The antibody Fv covered a largely hydrophobic surface of β-strands on the RCK C-terminal domain of MG323, an uncharacterized protein from Mycoplasma genitalium, along with an adjoining loop and part of a helix. All structures here were modelled, and every effect on binding is a prediction drawn from them, not a measurement.

Target sequence: HGLENEIINLGNEIIFIRSAVNNKAFFNKRLEEINFRQNTDANIISIMRSNKTVVFPLGPNTEIQPGDIITAVCQQKSLNKYLNYINP

Starting Fv: VH: EVQLVESGGGVVQPGGSLRLSCAASGFTFIGLLTSWIRQAPGKGLEWVSGIIVVLGETYYRDSVKGRFTISRDNSRKTLYLQMNSLRAEDTAVYYCARSDLDPSGSLAMAYWGQGTTVTVSS VL: DIVMTQTPLSLPVTPGEPASISCRSNQDLLFLKDNNSLEWYLQKPGQSPRLLIYKASNRASGVPDRFSGSGAGTDFTLRISRVEAEDVGVYYCMQNYQFPYTFGQGTKVDIK

Predicted structure:
């Protein structure tokens, strides 16, 4: 219940994903510490905070916080890797 | 609250060039996919070109490939369509349309401009 | 290129009655489990197109609930449960399964 993923096909096996982050290991960690690209093959683009503030552009010192919704782009083949990492 | 405004249309002879602009206003500047879509007089909609902004990847319908170039200027939140070697069949109203990063909005092409008219005639 | 075929091309309607528009693709548009890469747009006279439906069945923000989309794979339907005068215009389906994106021919809806 409460599926938080919105997926839009951008064409040619490229997808846009909007996802809630539930992996507690990420909370209050910087993006640099998470190795997000390496572990997901996804390009994180922006973060929406629980107060609806959008963080963009992102930097290595940007932190993931509880209640964040992440916007990312990846290839379709990486979708499960991405989902398993952010919401194991 | 994103507003898209196209400009740069006009009358040009076959073989000529025009550069269309699509200016975005508001505080959400990233279009994940922004497209140029055209409509010839009395005809339906035709997708022409698109850019996945964050990847820098560009796509074109075959009939314009090599003649049209889509590009952007993020400092001004403006997208361009450079149209070279124009032909009579390129005569149309050109719209820009895009999805947005607004978390409350649709990820599909929810935002459209009012269009700019290109007429290619001798 | 994916070919999108709409029927009918012209649809005279009586206010208050339901209306349906069919869209068929020559290729399966199912991208993922229930993610059909099919959108519906309305272009009212003298206006720019407006997104109505995305992913075959999701209404865009601000679209009245009398509009609904259904279908999967290659066959899709836009339904207006009770047509109003403001619904006049040309309706287009569009696939976003792959580039180039392609539209159907359009269905002109008129009150009559």
């Amino acid at each position: 219940h409460g599926l938080e993923n919105e997926i839009i096909n951008l064409g040619n096996e490229i997808i846009f994903i909007r996802s809630a982050v539930n992996n507690k290991a990420f909370f209050n960690k910087r993006l640099e510490e998470i190795n997000f690209r390496q572990n997901t093959d996804a390009n994180i683009i922006s973060i929406m905070r629980s107060n609806k503030t959008v963080v963009f552009p992102l930097g290595p010192n940007t932190e993931i916080q509880p209640g964040d919704i992440i916007t990312a782009v990846c290839q379709q083949k990486s979708l499960n890797k991405y989902l398993n990492y952010i919401n194991p | 609250e994103v507003q898209l405004v196209e400009s740069g249309g006009g009358v040009v002879q076959p073989g000529g060039s025009l550069r269309l602009s699509c200016a975005a206003s508001g505080f959400t500047f990233i279009g994940l996919l922004t497209s140029w879509i055209r409509q010839a007089p009395g005809k339906g909609l035709e997708w022409v070109s698109g850019i996945i902004v964050v990847l820098g990847e560009t796509y074109y319908r075959d009939s314009v490939k090599g003649r049209f170039t889509i590009s952007r200027d993020n400092s001004r939140k403006t997208l361009y369509l450079q149209m070279n070697s124009l032909r009579a069949e390129d005569t149309a109203v050109y719209y820009c349309a895009r999805s947005d990063l607004d978390p409350s909005g649709s990820l599909a092409m929810a935002y459209w401009g009012q269009g700019t008219t290109v007429t290619v005639s001798s | 290129d994916i070919v999108m075929t709409q029927t009918p091309l012209s649809l005279p309607v009586t206010p208050g009655e339901p209306a349906s528009i069919s869209c068929r693709s020559n290729q399966d548009l199912l991208f993922l489990k229930d993610n059909n890469s099919l959108e519906w747009y309305l272009q009212k006279p003298g206006q720019s197109p407006r997104l109505l439906i995305y992913k075959a069945s999701n209404r865009a923000s601000g679209v009245p609930d009398r509009f609904s989309g259904s279908g999967a794979g290659t066959d899709f339907t836009l339904r207006i449960s009770r047509v109003e005068a403001e619904d006049v215009g040309v309706y287009y389906c569009m696939q976003n399964y792959q580039f180039p994106y392609t539209f159907g021919q359009g269905t002109k809806v008129d009150i009559k």

Heavy- and light-chain residues carry the prefixes H: and L:, target residues have none, and numbering is sequential along each chain. At the outset, the heavy chain laid nonpolar side chains against I8, L10, I14, F16, I45, F56 and V73, while the light chain hydrogen-bonded along the stretch from I7 to N12. Each candidate was compared with the parent, the best design up to that point.

The first candidate, H:L32→Y/L:L32→S, had weaker predicted binding. The CDR-H1 leucine had rested on F16, and the CDR-L1 leucine on I7 and L79. The new complex could not be modelled reliably, so crowding by tyrosine and lost hydrophobic contact with serine remained only possibilities.

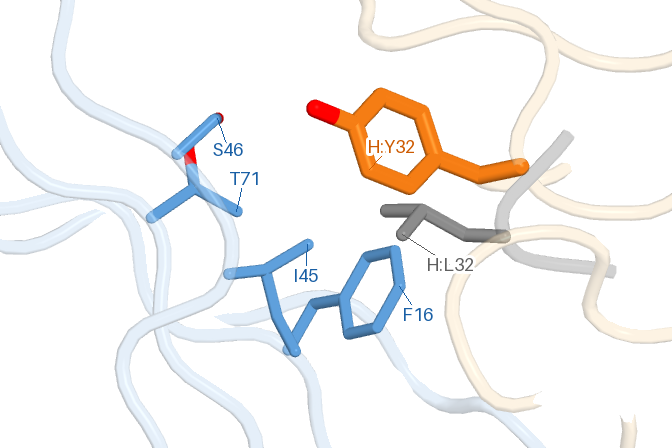
H:L32→Y beside F16, I45, S46 and T71, with the old side chain gray, the new one orange and target residues blue. Here and below, any dashes link polar atoms that lie close in one sampled model; a bond that most other predictions lack is treated as absent in the text.

With H:L101→M/L:N96→S, predicted binding was unchanged. In CDR-H3, methionine gave up leucine's contacts with F16 and T71 and merely grazed S46. In CDR-L3, serine kept the main-chain hydrogen bond to N9 but lost asparagine's side-chain bond. A new contact between H:V54 and V73 may have compensated.

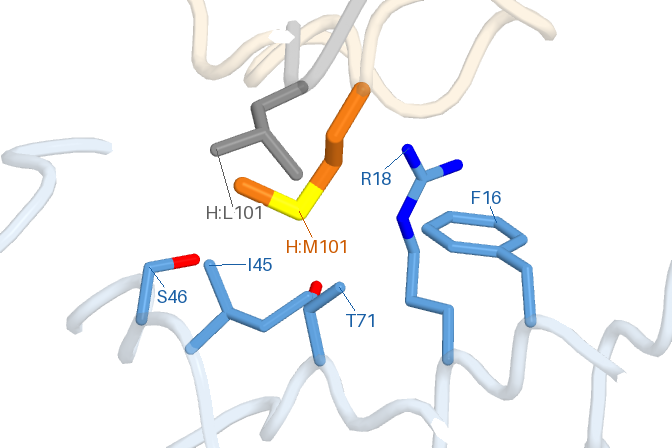
H:L101→M with F16, R18, I45, S46 and T71.

H:F29→H/L:F31→L reduced predicted binding. H:F29 had only brushed F56, whereas L:F31 in CDR-L1 had lain against N9, I15 and Q76. Losing that broad ring was a plausible cost, but the candidate's placement was too uncertain to tell, and neither replacement was tried alone.

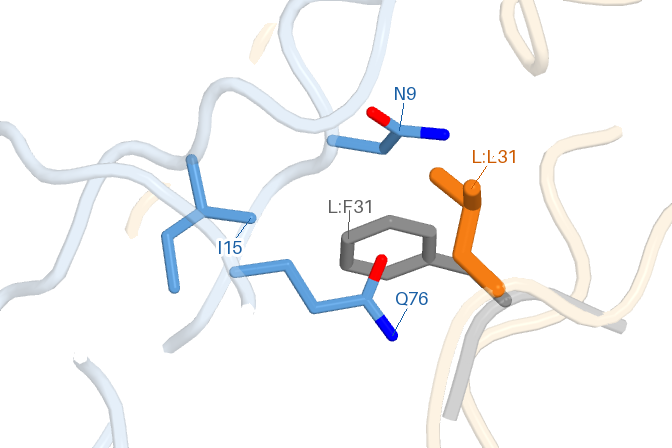
L:F31→L near N9, I15 and Q76, with the candidate superposed on the parent's pose.

For H:L32→I/L:Q98→H, the modelled interaction got stronger. Isoleucine kept F16 and also reached L10, suggesting that its branched shape suited this nonpolar patch. In CDR-L3, histidine settled against N12, where glutamine had only skimmed G11 and N12. H:L101 also gained I45. Either replacement could have been responsible, and both passed into the new parent.

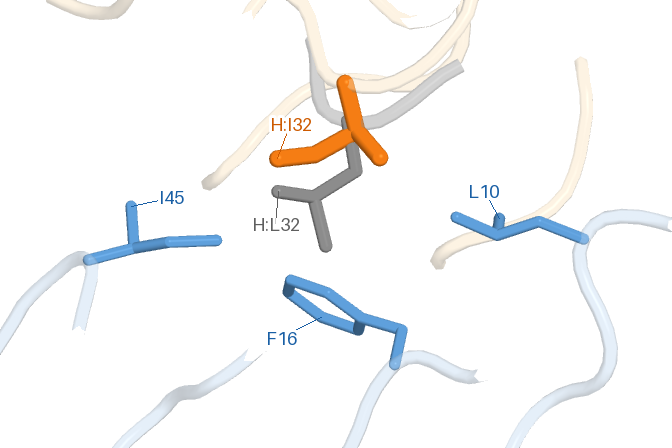
H:L32→I with L10, F16 and I45.

H:L107→I left predicted binding where it was. Leucine at this CDR-H3 position had touched I8 and F16, and isoleucine retained only I8. The site apparently tolerated either aliphatic shape, and the parent stayed.

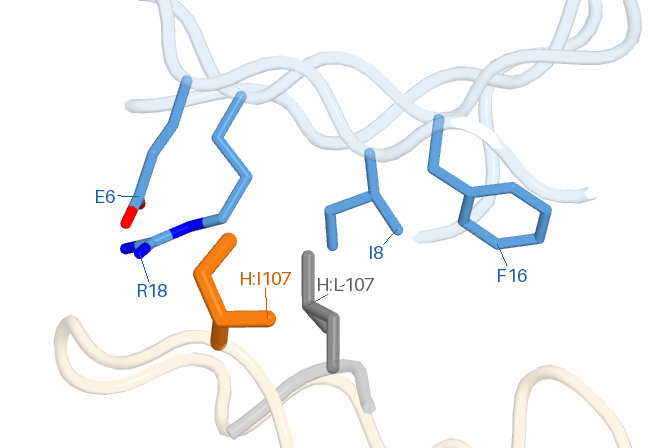
H:L107→I with E6, I8, F16 and R18.

Predicted binding improved with H:S99→I, which was carried forward. The CDR-H3 serine had made no lasting contact, and isoleucine only just reached L10. However, H:I52 now met L10 and H:L107 met E6, so the larger hydrophobic side chain may have worked by settling its neighbours against the sheet.

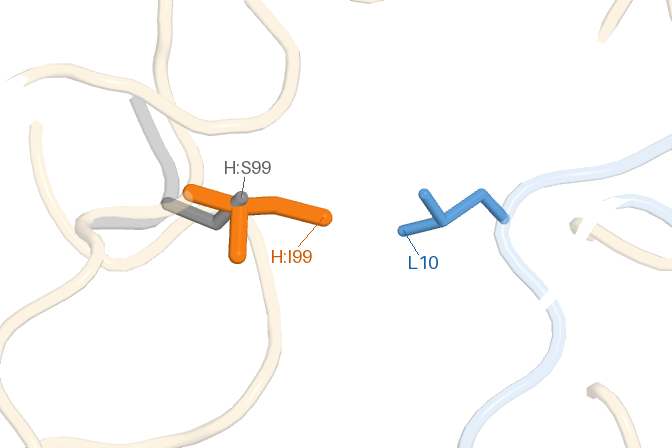
H:S99→I beside L10.

H:F29→W made no appreciable difference to the modelled interaction and was not kept. In this parent the CDR-H1 phenylalanine lay on the target's V54. Tryptophan lay on F56 instead, while H:L101 lost F16, so the bigger ring seemed to exchange contacts without adding much.

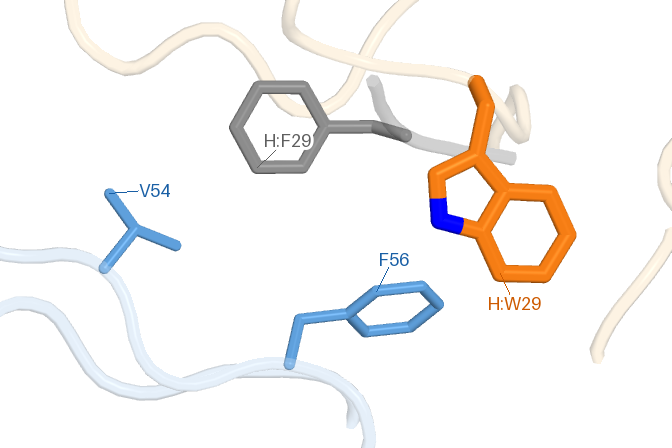
H:F29→W with the target's V54 and F56.

L:H98→L was neutral for predicted binding, and histidine stayed. Both side chains leaned on N12, which suggested that this contact did not depend on histidine's ring or polarity.

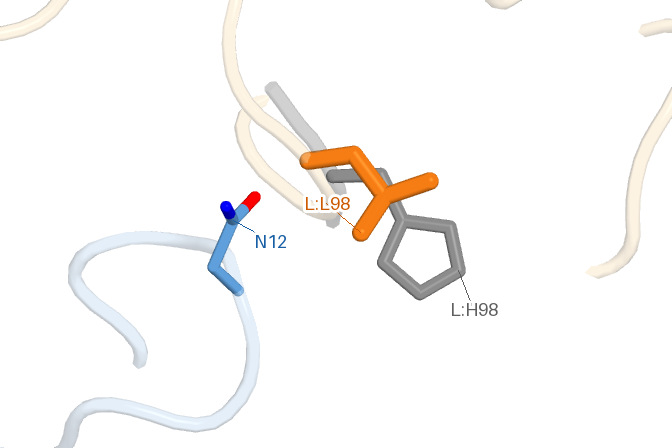
L:H98→L beside N12.

H:D102→N/L:F99→L was expected to hurt binding. In CDR-H3, aspartate had been only loosely in touch with R18. Asparagine gained a main-chain hydrogen bond to it but gave up a charge complementary to arginine. In CDR-L3, phenylalanine had covered L10, G11 and N12, whereas leucine covered only G11, though the main-chain bond to N12 survived. Lost coverage or lost charge could each have explained the decline.

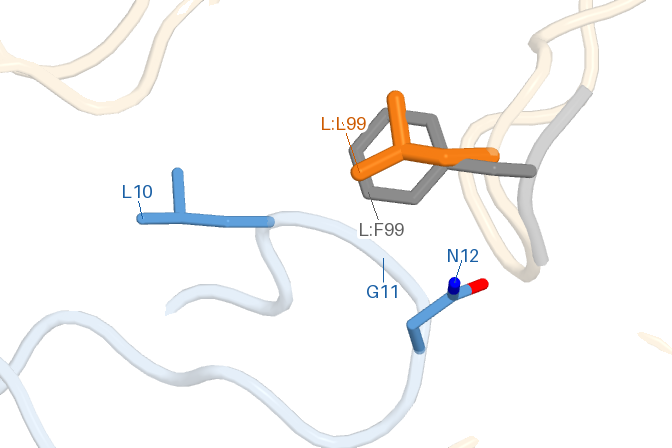
L:F99→L with L10, G11 and N12.

H:G31→V/H:L107→I gave stronger predicted binding and became the parent. Neither glycine nor valine at this CDR-H1 position made steady contact. H:I107 kept E6, I8 and F16 but dropped R18, while H:L101 gained T71 and L:K55 lost I8. These shifts offered no clear explanation. H:L107→I had been neutral alone, hinting that valine helped, perhaps by restraining its loop, but that comparison involved an earlier parent.

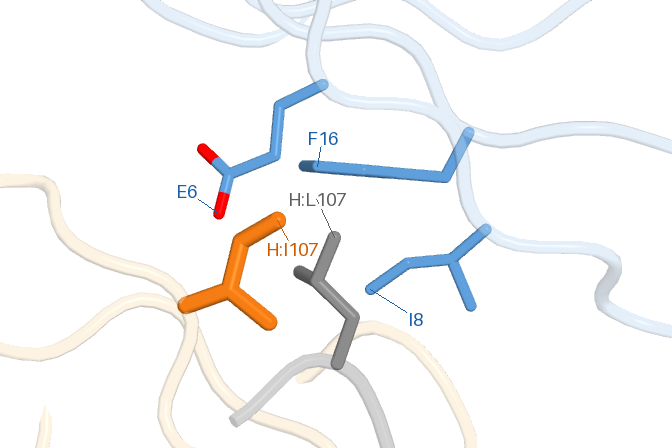
H:L107→I with E6, I8 and F16, the parent superposed on the new pose.

The modelled interaction got weaker with H:I30→F. Isoleucine in CDR-H1 had rested on F56, and phenylalanine touched both F56 and I45. Elsewhere, H:V54 gained N43 and L:N35 bonded to the I7 backbone, but L:L32 lost L79. The contacts did not account for the decline, although the ring may have fitted less comfortably despite its longer reach.

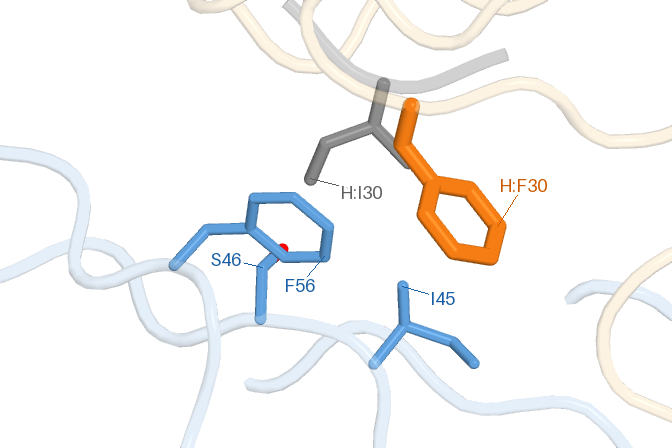
H:I30→F with I45, S46 and F56.

H:S106→I improved predicted binding and was retained. The CDR-H3 serine had brushed R18, and isoleucine made no persistent target contact. Around it, H:V54 gained N43, L:N35 bonded to the I7 backbone and L:Y97 bonded to N9. Meanwhile H:I107 lost E6, L:L32 lost L79 and L:K55 lost its bond to I7. The benefit was presumably indirect, perhaps through the shape of CDR-H3.

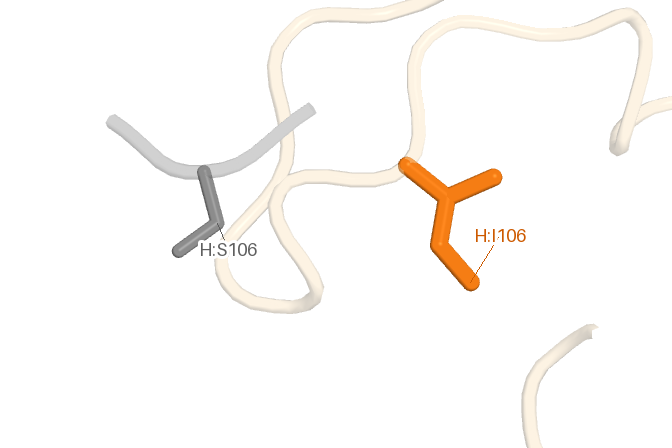
H:S106→I with the parent superposed on the new pose and no target residue near enough to draw.

Predicted binding was much weaker for H:I30→M/L:F99→Q. Methionine reached I45 as well as F56, as phenylalanine had at H:30. Glutamine hydrogen-bonded to the L10 backbone and kept the main-chain bond to N12, but the ring's coverage of L10, G11 and N12 disappeared. H:I32 lost I45, and H:V54 and H:L55 lost N43, despite some gains elsewhere. A polar bond may have been a poor substitute for the aromatic surface, though methionine could have shared the blame.

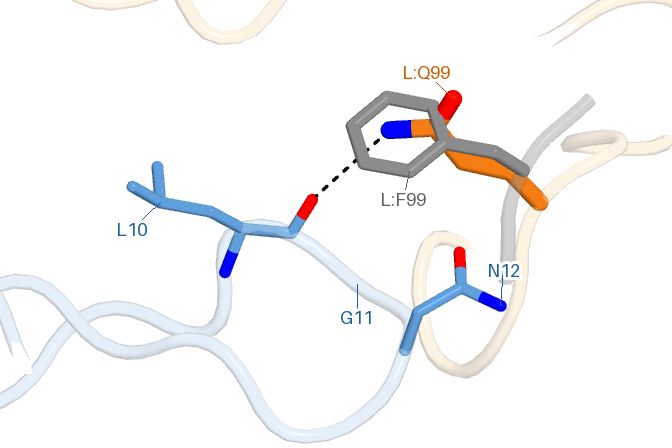
L:F99→Q with L10, G11 and N12.

H:G105→Q reduced predicted binding. The CDR-H3 glycine had hydrogen-bonded to R18 through its main chain, whereas glutamine made only glancing contact. L:Y101 gained contact with L10, but the heavy chain lost contacts with I14, N43 and I45. Glycine probably allowed a backbone conformation that a residue with a side chain could not easily adopt.

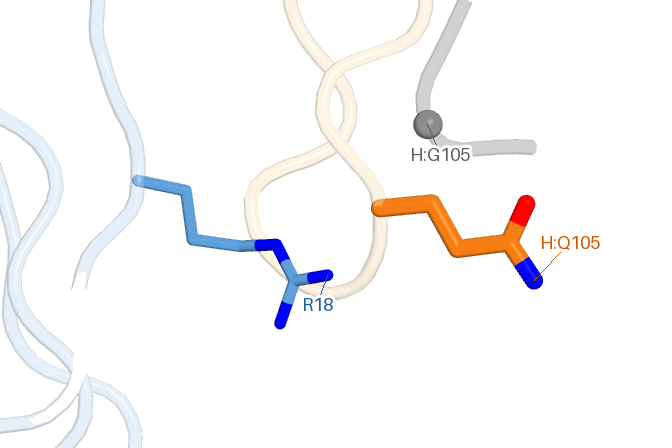
H:G105→Q beside R18.

With H:I30→N/L:Y97→Q, the modelled interaction weakened. Asparagine still touched F56, but set a polar amide against its ring. In CDR-L3, glutamine kept the main-chain pairing with N12 and bonded to N9 through its side chain instead of its backbone. New contacts arose with R18, I7 and L79, while H:I32 lost I45, H:V54 lost N43 and L:N35 lost its bond to I7. The two replacements' effects could not be separated.

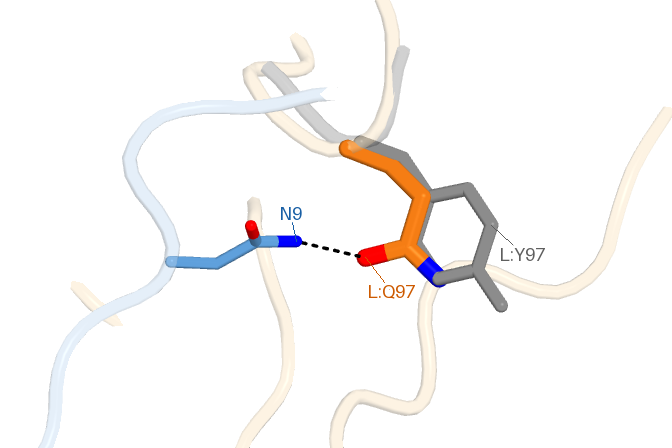
L:Y97→Q beside N9.

The best design overall was therefore the parent carrying H:G31→V/H:L32→I/H:S99→I/H:S106→I/H:L107→I/L:Q98→H. Its predicted binding was much stronger than that of the starting Fv, and its interface was modelled with confidence.

Final Fv: VH: EVQLVESGGGVVQPGGSLRLSCAASGFTFIVILTSWIRQAPGKGLEWVSGIIVVLGETYYRDSVKGRFTISRDNSRKTLYLQMNSLRAEDTAVYYCARIDLDPSGIIAMAYWGQGTTVTVSS VL: DIVMTQTPLSLPVTPGEPASISCRSNQDLLFLKDNNSLEWYLQKPGQSPRLLIYKASNRASGVPDRFSGSGAGTDFTLRISRVEAEDVGVYYCMQNYHFPYTFGQGTKVDIK

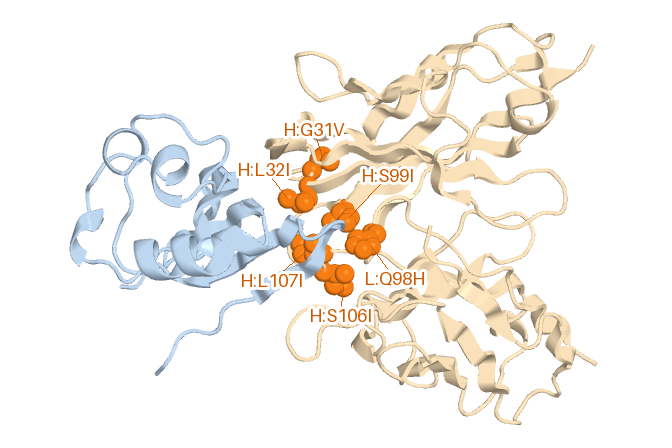
The final complex, with the target pale blue, the Fv pale orange and side chains that differ from the start shown as orange spheres.

Taken together, the predictions favored branched aliphatic side chains over the target's hydrophobic sheet. H:I30 lay on F56, H:I32 on L10, F16 and I45, and H:I107 on I8 and F16, with H:I52, H:V54 and H:L55 of CDR-H2 covering the area around I14 and V73. Isoleucine was also favored at H:99 and H:106, despite little or no direct contact. On the light chain, the favored designs kept aromatic rings at L:F31, against N9, I15 and Q76, and at L:F99, across L10 to N12. They also kept hydrogen bonds to the I7–N12 stretch from L:N35, L:S37 and CDR-L3.

The clearest replacements to avoid were phenylalanine at H:30 and glutamine in place of H:G105, whose backbone held R18, since each lowered predicted binding on its own. Tyrosine at H:32, other substitutes for H:I30, and removal of L:L32 or the rings at L:31, L:97 and L:99 also looked unfavorable, but were tested only in pairs.